# Side-chain changes in a minibinder against a Knr4/Smi1-like protein

The target is a Knr4/Smi1-like domain-containing protein from Chitinophaga, and the sequence used may represent a single domain of it. Its binding site combines helical stretches, which present hydrophobic M27, L34, L68 and L76 beside acidic E26, E30 and E69, with a loop running from N20 to L24.

Target sequence: MSNWTDDMIDYWRGRQVLLNEGTLIEMIAETESLICYRFPGDFKELYLQADGFATPGEADWPFCMWSLERITSEYLAHPTTDFIGFGEWIDTRTVIGFLKWKSGVYFQKQPQIAVAGTFRESLERMIDNEGQLQEES

Starting binder sequence: RSFSLEAKLLFVRAMSAFRFLRRRGGSEADLREMLREIREEKAGDDPELNRAFDEIEEFFLAAFAEYQERRRAREAA

Modelled complex:
Amino acid sequence: MSNWTDDMIDYWRGRQVLLNEGTLIEMIAETESLICYRFPGDFKELYLQADGFATPGEADWPFCMWSLERITSEYLAHPTTDFIGFGEWIDTRTVIGFLKWKSGVYFQKQPQIAVAGTFRESLERMIDNEGQLQEES
Amino acid sequence: RSFSLEAKLLFVRAMSAFRFLRRRGGSEADLREMLREIREEKAGDDPELNRAFDEIEEFFLAAFAEYQERRRAREAA
């Protein structure tokens, strides 16, 4: 069975996205403690291979996936929220992420309706839709 | 052990220093100096923040050693 994270990383590199080196399992664990949230398994699989995008300029991809550092700092700017953002569309600054109390991926400003059932699915849908996502009700 | 919000922000600042050294290349001594600077600027003489920063420093020094070990293993392969 092929590793979906390798396929995802290859796709992004083909779109000229620069990726940070993968993080450490203990860095993920400490981040979870700081924000009081356990990341899903598919998220951890990917971040052990690549810690978000290194963005030295605009890649040929409209979405920016955040490093753990940025995920943490963005959460700590509003630490009472249940929303954990992990990325944004560069032009609109539209943020997606997780909710602490239910599964799935959500737009920050529309937490009522999941845009994808899993982190992996959200990324795969972006590939299928030219880097965009839409709400599904 | 739960950190205060101020201590969590110190942790994030240390994450930034750690990422900088990973990208640029650097030694444990470089990390120790950057962490010392963060402590002086942000924790100052606050005893609770300094105690939290002791834990932060210990964590990042251990993480840096592991990162360097993985890097050496990749270069040797």

The binder, 77 residues long, meets this site mainly through its first and third helices. All structures and changes in binding come from computational modelling of the interface, not from measurement. Each trial alters the current lead, initially the starting design, and is compared with it.

## Trial 1: K8F+F18I

K8F+F18I is predicted to destabilize the complex severely. In the lead's first helix, K8 hydrogen-bonds to the backbone of target L34 and lies against target L34 and L76, while F18 touches target M27. Phenylalanine cannot donate that bond, and isoleucine has a shorter reach than the ring it replaces. Either could matter, but the variant has no reliable docked structure to examine.

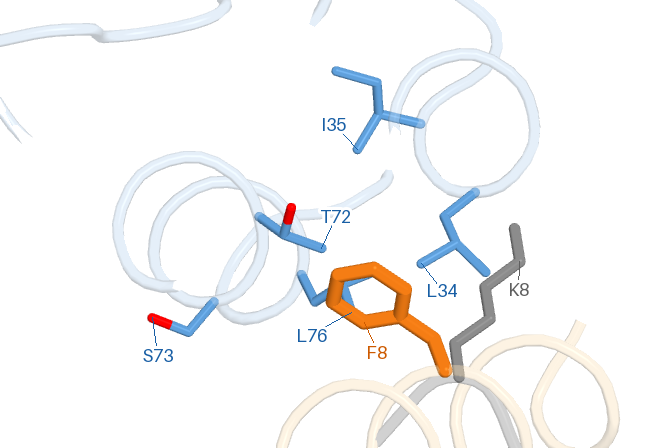
K8F overlaid on the lead's pose near target L34, T72 and L76, with the old side chain gray, the new one orange and target residues blue. Dashes in these pictures mark polar contacts in a single prediction; the discussion ignores those that don't recur across predictions.

## Trial 2: R22Q+F60K

This pair underperforms in silico. Binder R22, in the first helix, forms a salt bridge with target E21 and a hydrogen bond to the target G22 backbone, whereas neutral glutamine only grazes E21. In the third helix, F60K exchanges contact with target M27 for a salt bridge to target E30, and binder M15 also loses M27. The new ion pair apparently cannot repay these losses.

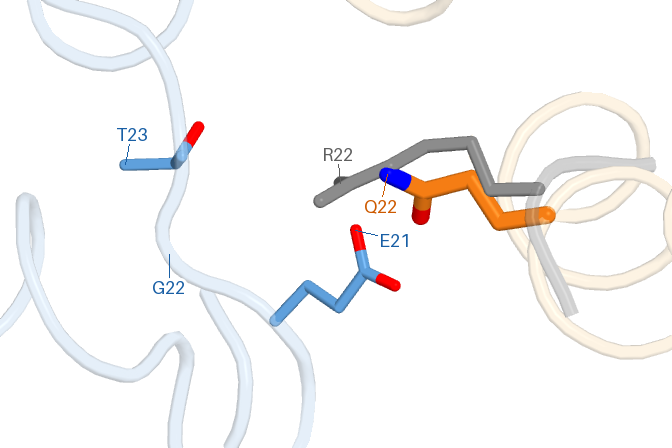
R22Q beside target E21, G22 and T23.

## Trial 3: M15E+S16D

A large predicted destabilization follows M15E+S16D. Binder M15 sits among target M27, L68 and E69, and its neighbour S16 hydrogen-bonds to E69. The variant cannot be placed with confidence, but carboxylates here would plausibly repel target E69, and one would occupy a partly hydrophobic niche.

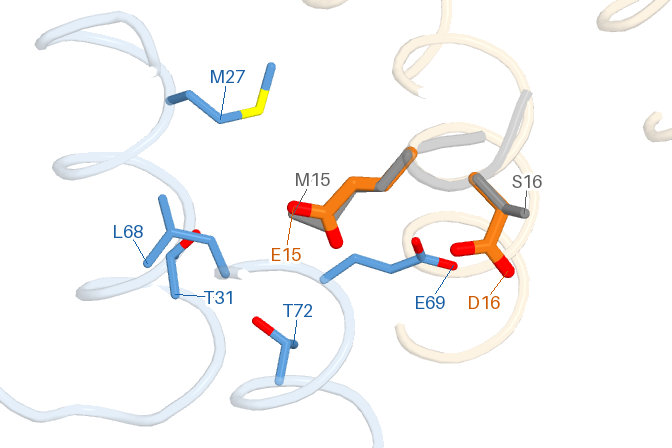
M15E+S16D overlaid on the lead's pose near target M27, L68 and E69.

## Trial 4: V12M+E66Y

V12M+E66Y underperforms badly in silico. In the lead, V12 of the first helix rests against target T72, and E66 of the third touches target L24 close to the like-charged target E26. Both replacements are larger, so crowding is possible. With no dependable binding geometry, neither can be singled out.

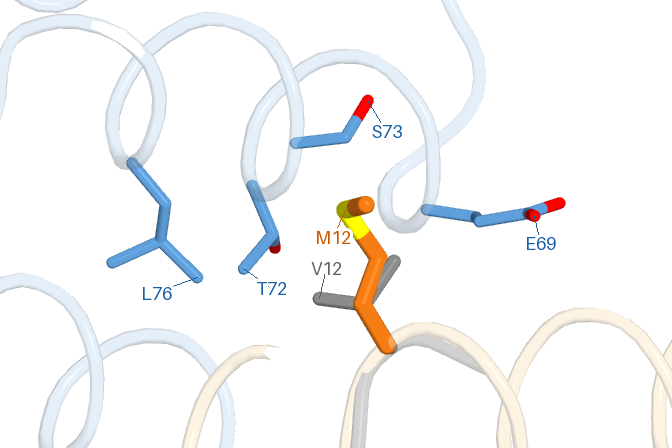
V12M overlaid on the lead's pose near target E69, T72, S73 and L76.

## Trial 5: F11S

On its own, F11S is predicted to destabilize the complex greatly. The binder's ring, in the first helix, covers target E30 and L34. Serine still touches L34 and hydrogen-bonds to E30, but binder F3 loses target L34 and binder M15 loses target M27. A broad nonpolar surface seems more valuable here than a hydrogen bond.

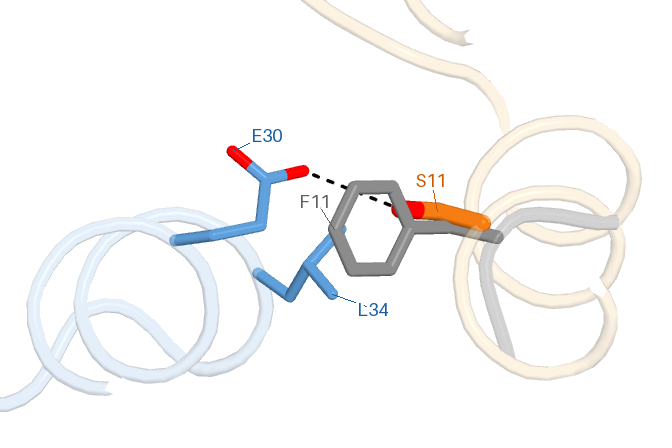
F11S beside target E30 and L34.

## Trial 6: F3Y+R19K

F3Y+R19K leaves predicted stability about the same and is not adopted. In the binder's N-terminal loop, tyrosine keeps phenylalanine's contact with target L34. In the first helix, R19K trades a salt bridge with target E69 for a hydrogen bond to target S67, while binder Y67 loses its bond to target E21. These conservative changes appear tolerable together.

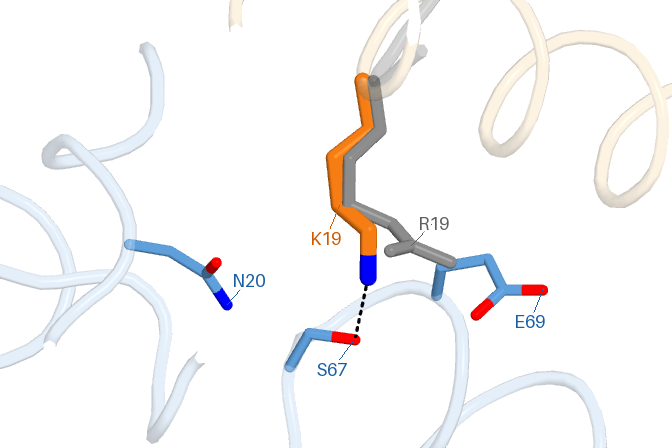
R19K near target N20, S67 and E69.

## Trial 7: F59Y

The F59Y variant underperforms by a wide margin in silico. Binder F59, in the third helix, lies across target E26, M27 and E30. Tyrosine retains the latter two and hydrogen-bonds to the E26 backbone. Elsewhere, binder F3 loses target L34, and binder R70 moves from target L24 to E26. The contacts do not readily explain so large a penalty, though the site may accommodate polar groups poorly.

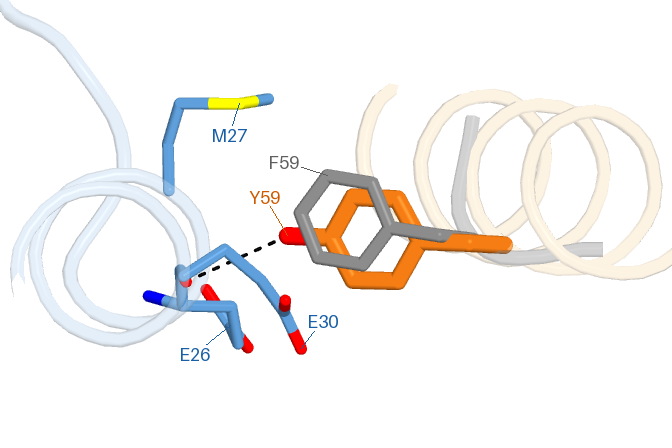
F59Y against target E26, M27 and E30.

## Trial 8: L9W

L9W is predicted to stabilize the complex and becomes the current lead. Leucine at this first-helix position touches only target L76, while tryptophan also reaches target S73. Its broad indole ring probably buries more of the target helix. Binder Y67 additionally settles against target E21.

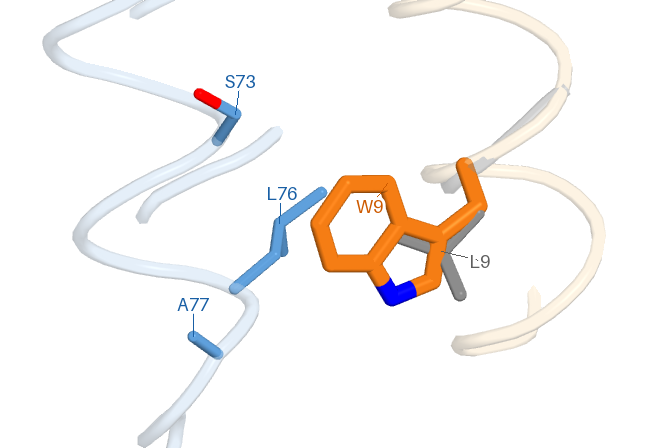
L9W beside target S73, L76 and A77.

## Trial 9: V12S+F59A

With V12S+F59A, the design falls far below the current lead in silico. No trustworthy pose emerges. Serine puts a small polar group where valine met target T72, and alanine removes the ring spanning target E26, M27 and E30. Lost nonpolar contact is a likely cause, although the two contributions cannot be separated.

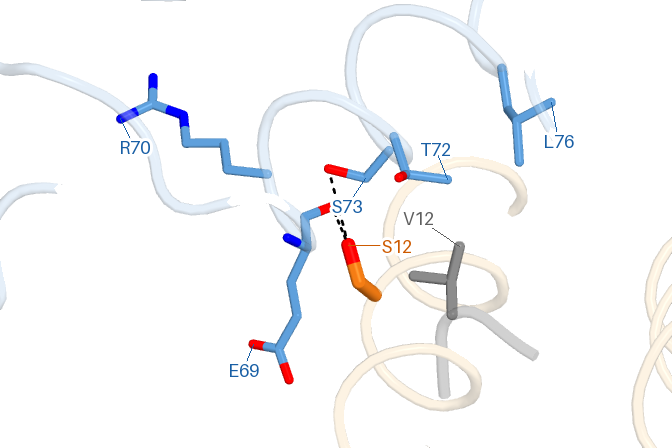
V12S near target E69, T72 and L76.

## Trial 10: R70Q

R70Q makes no appreciable difference in silico, so arginine stays. In the current lead, this third-helix residue hydrogen-bonds to the target G22 backbone and leans on target L24. Glutamine merely brushes L24, and binder Y67 loses contact with target E21. These interactions seem to contribute little.

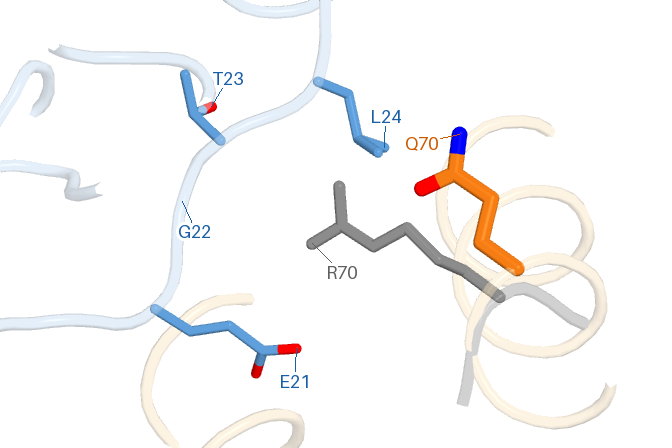
R70Q near target E21, G22 and L24.

## Trial 11: M15L

Predicted stability is essentially unchanged by M15L, which is not kept. Leucine preserves methionine's contacts with target M27 and E69 but falls short of target L68, and binder R74 loses its salt bridge with target E21. A shorter hydrophobic side chain apparently suffices.

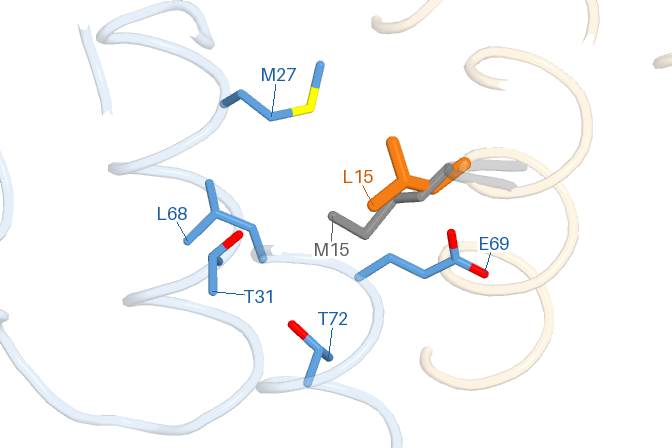
M15L among target M27, L68 and E69.

## Trial 12: E66H+Y67K

E66H+Y67K outperforms the current lead in silico and replaces it, retaining W9. Histidine keeps the contact with target L24 and substitutes a hydrogen bond for the like-charge encounter with target E26. Where tyrosine rested against target E21, lysine forms a salt bridge with it, hydrogen-bonds to the target G22 backbone and lies along L24. A flexible, positively charged chain plausibly suits this acidic loop, even though binder R74 gives up E21 and binder S16 loses its hydrogen bond to target E69.

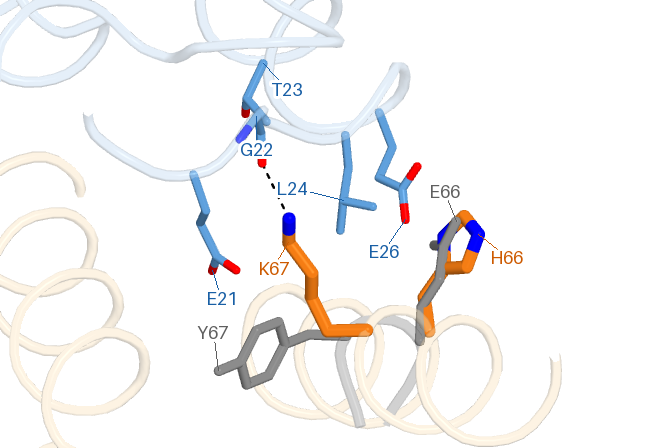
E66H+Y67K beside target E21, G22, L24 and E26.

## Trial 13: M15L+R22W

The combination M15L+R22W performs on a par with the current lead in silico and is set aside. Leucine again holds target M27 and E69 without L68. Tryptophan replaces arginine's salt bridge to target E21 with a hydrogen bond, while binder K67 loses its bond to the target G22 backbone. Since M15L alone was neutral, positive charge at binder position 22 seems dispensable in this background, perhaps because K67 also pairs with E21.

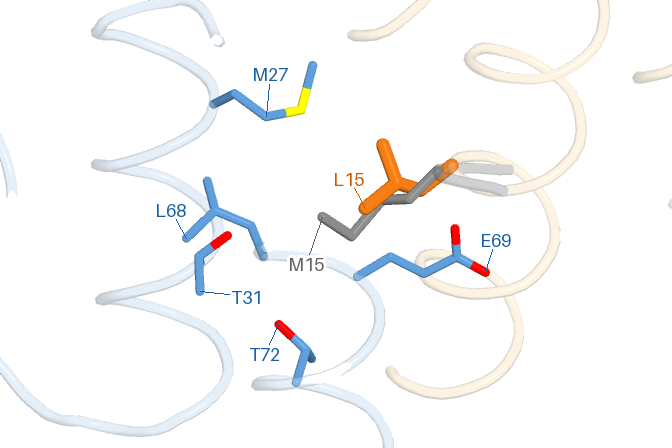
M15L near target M27, T31, L68 and E69.

## Trial 14: F59D

F59D is predicted to destabilize the complex sharply. Aspartate gives up the ring's contacts with target E26, M27 and E30 and brings negative charge near E30. Binder H66 also loses target L24, and binder K67 its bond to target G22. Repulsion probably adds to the cost, but the result with uncharged tyrosine suggests a specific need for a nonpolar ring.

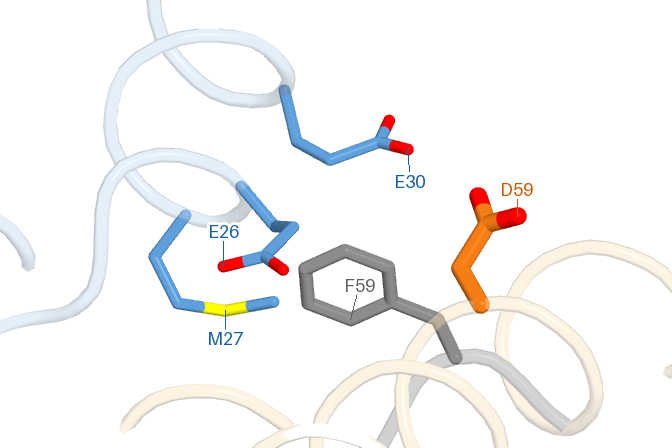
F59D near target E26, M27 and E30.

## Trial 15: H66E

Reverting with H66E has little effect on predicted stability, and histidine is retained. Glutamate still touches target L24 but lacks the hydrogen bond to target E26. Because this variant keeps K67, it points to Y67K as the main source of the gain in trial 12.

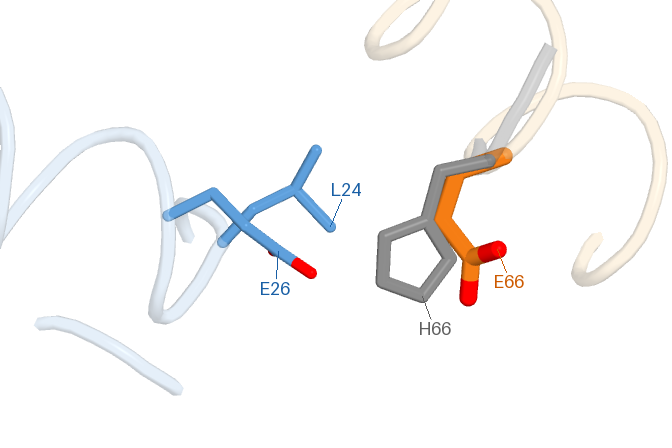
H66E beside target L24 and E26.

## Trial 16: W9S+R19S

W9S+R19S underperforms the current lead in silico. Serine at binder position 9 loses target S73 and scarcely reaches L76. At position 19 it loses the salt bridge to target E69 and finds no lasting partner. Binder S16 regains its hydrogen bond to E69, apparently without compensating. The decline fits the earlier benefit of tryptophan, though both changes may contribute.

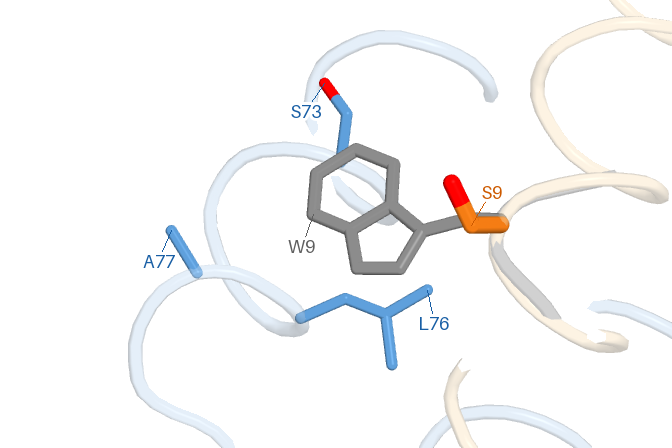
W9S near target S73, L76 and A77.

## The final design

The best design is that of trial 12, carrying L9W+E66H+Y67K. It outperforms the starting design in silico, and its interface is predicted with confidence.

Final binder sequence: RSFSLEAKWLFVRAMSAFRFLRRRGGSEADLREMLREIREEKAGDDPELNRAFDEIEEFFLAAFAHKQERRRAREAA

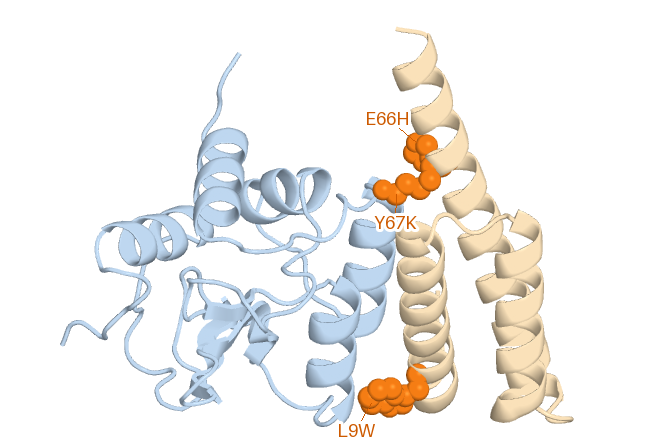
The final complex, with the target pale blue, the binder pale orange and side chains that differ from the start as orange spheres.

## What the target wants from a binder

The predictions favor nonpolar coverage of the target helices. The clearest requirements are phenylalanine at binder position 11, over target E30 and L34, and at position 59, over target E26, M27 and E30. Tryptophan is favored at position 9, against target S73 and L76, while position 15 accepts methionine or leucine beside target M27. At the target loop, the favored partner for E21, G22 and L24 is lysine at binder position 67. Binder positions 66 and 70 are more permissive.

Binder K8, V12, S16, F18 and F60 are prudent to keep, although each was changed only within a pair. The predictions argue against shrinking the aromatic anchors, adding a hydroxyl at binder position 59, and introducing acids near target E30 or E69. A new hydrogen bond or salt bridge is not expected to make up for lost hydrophobic contact.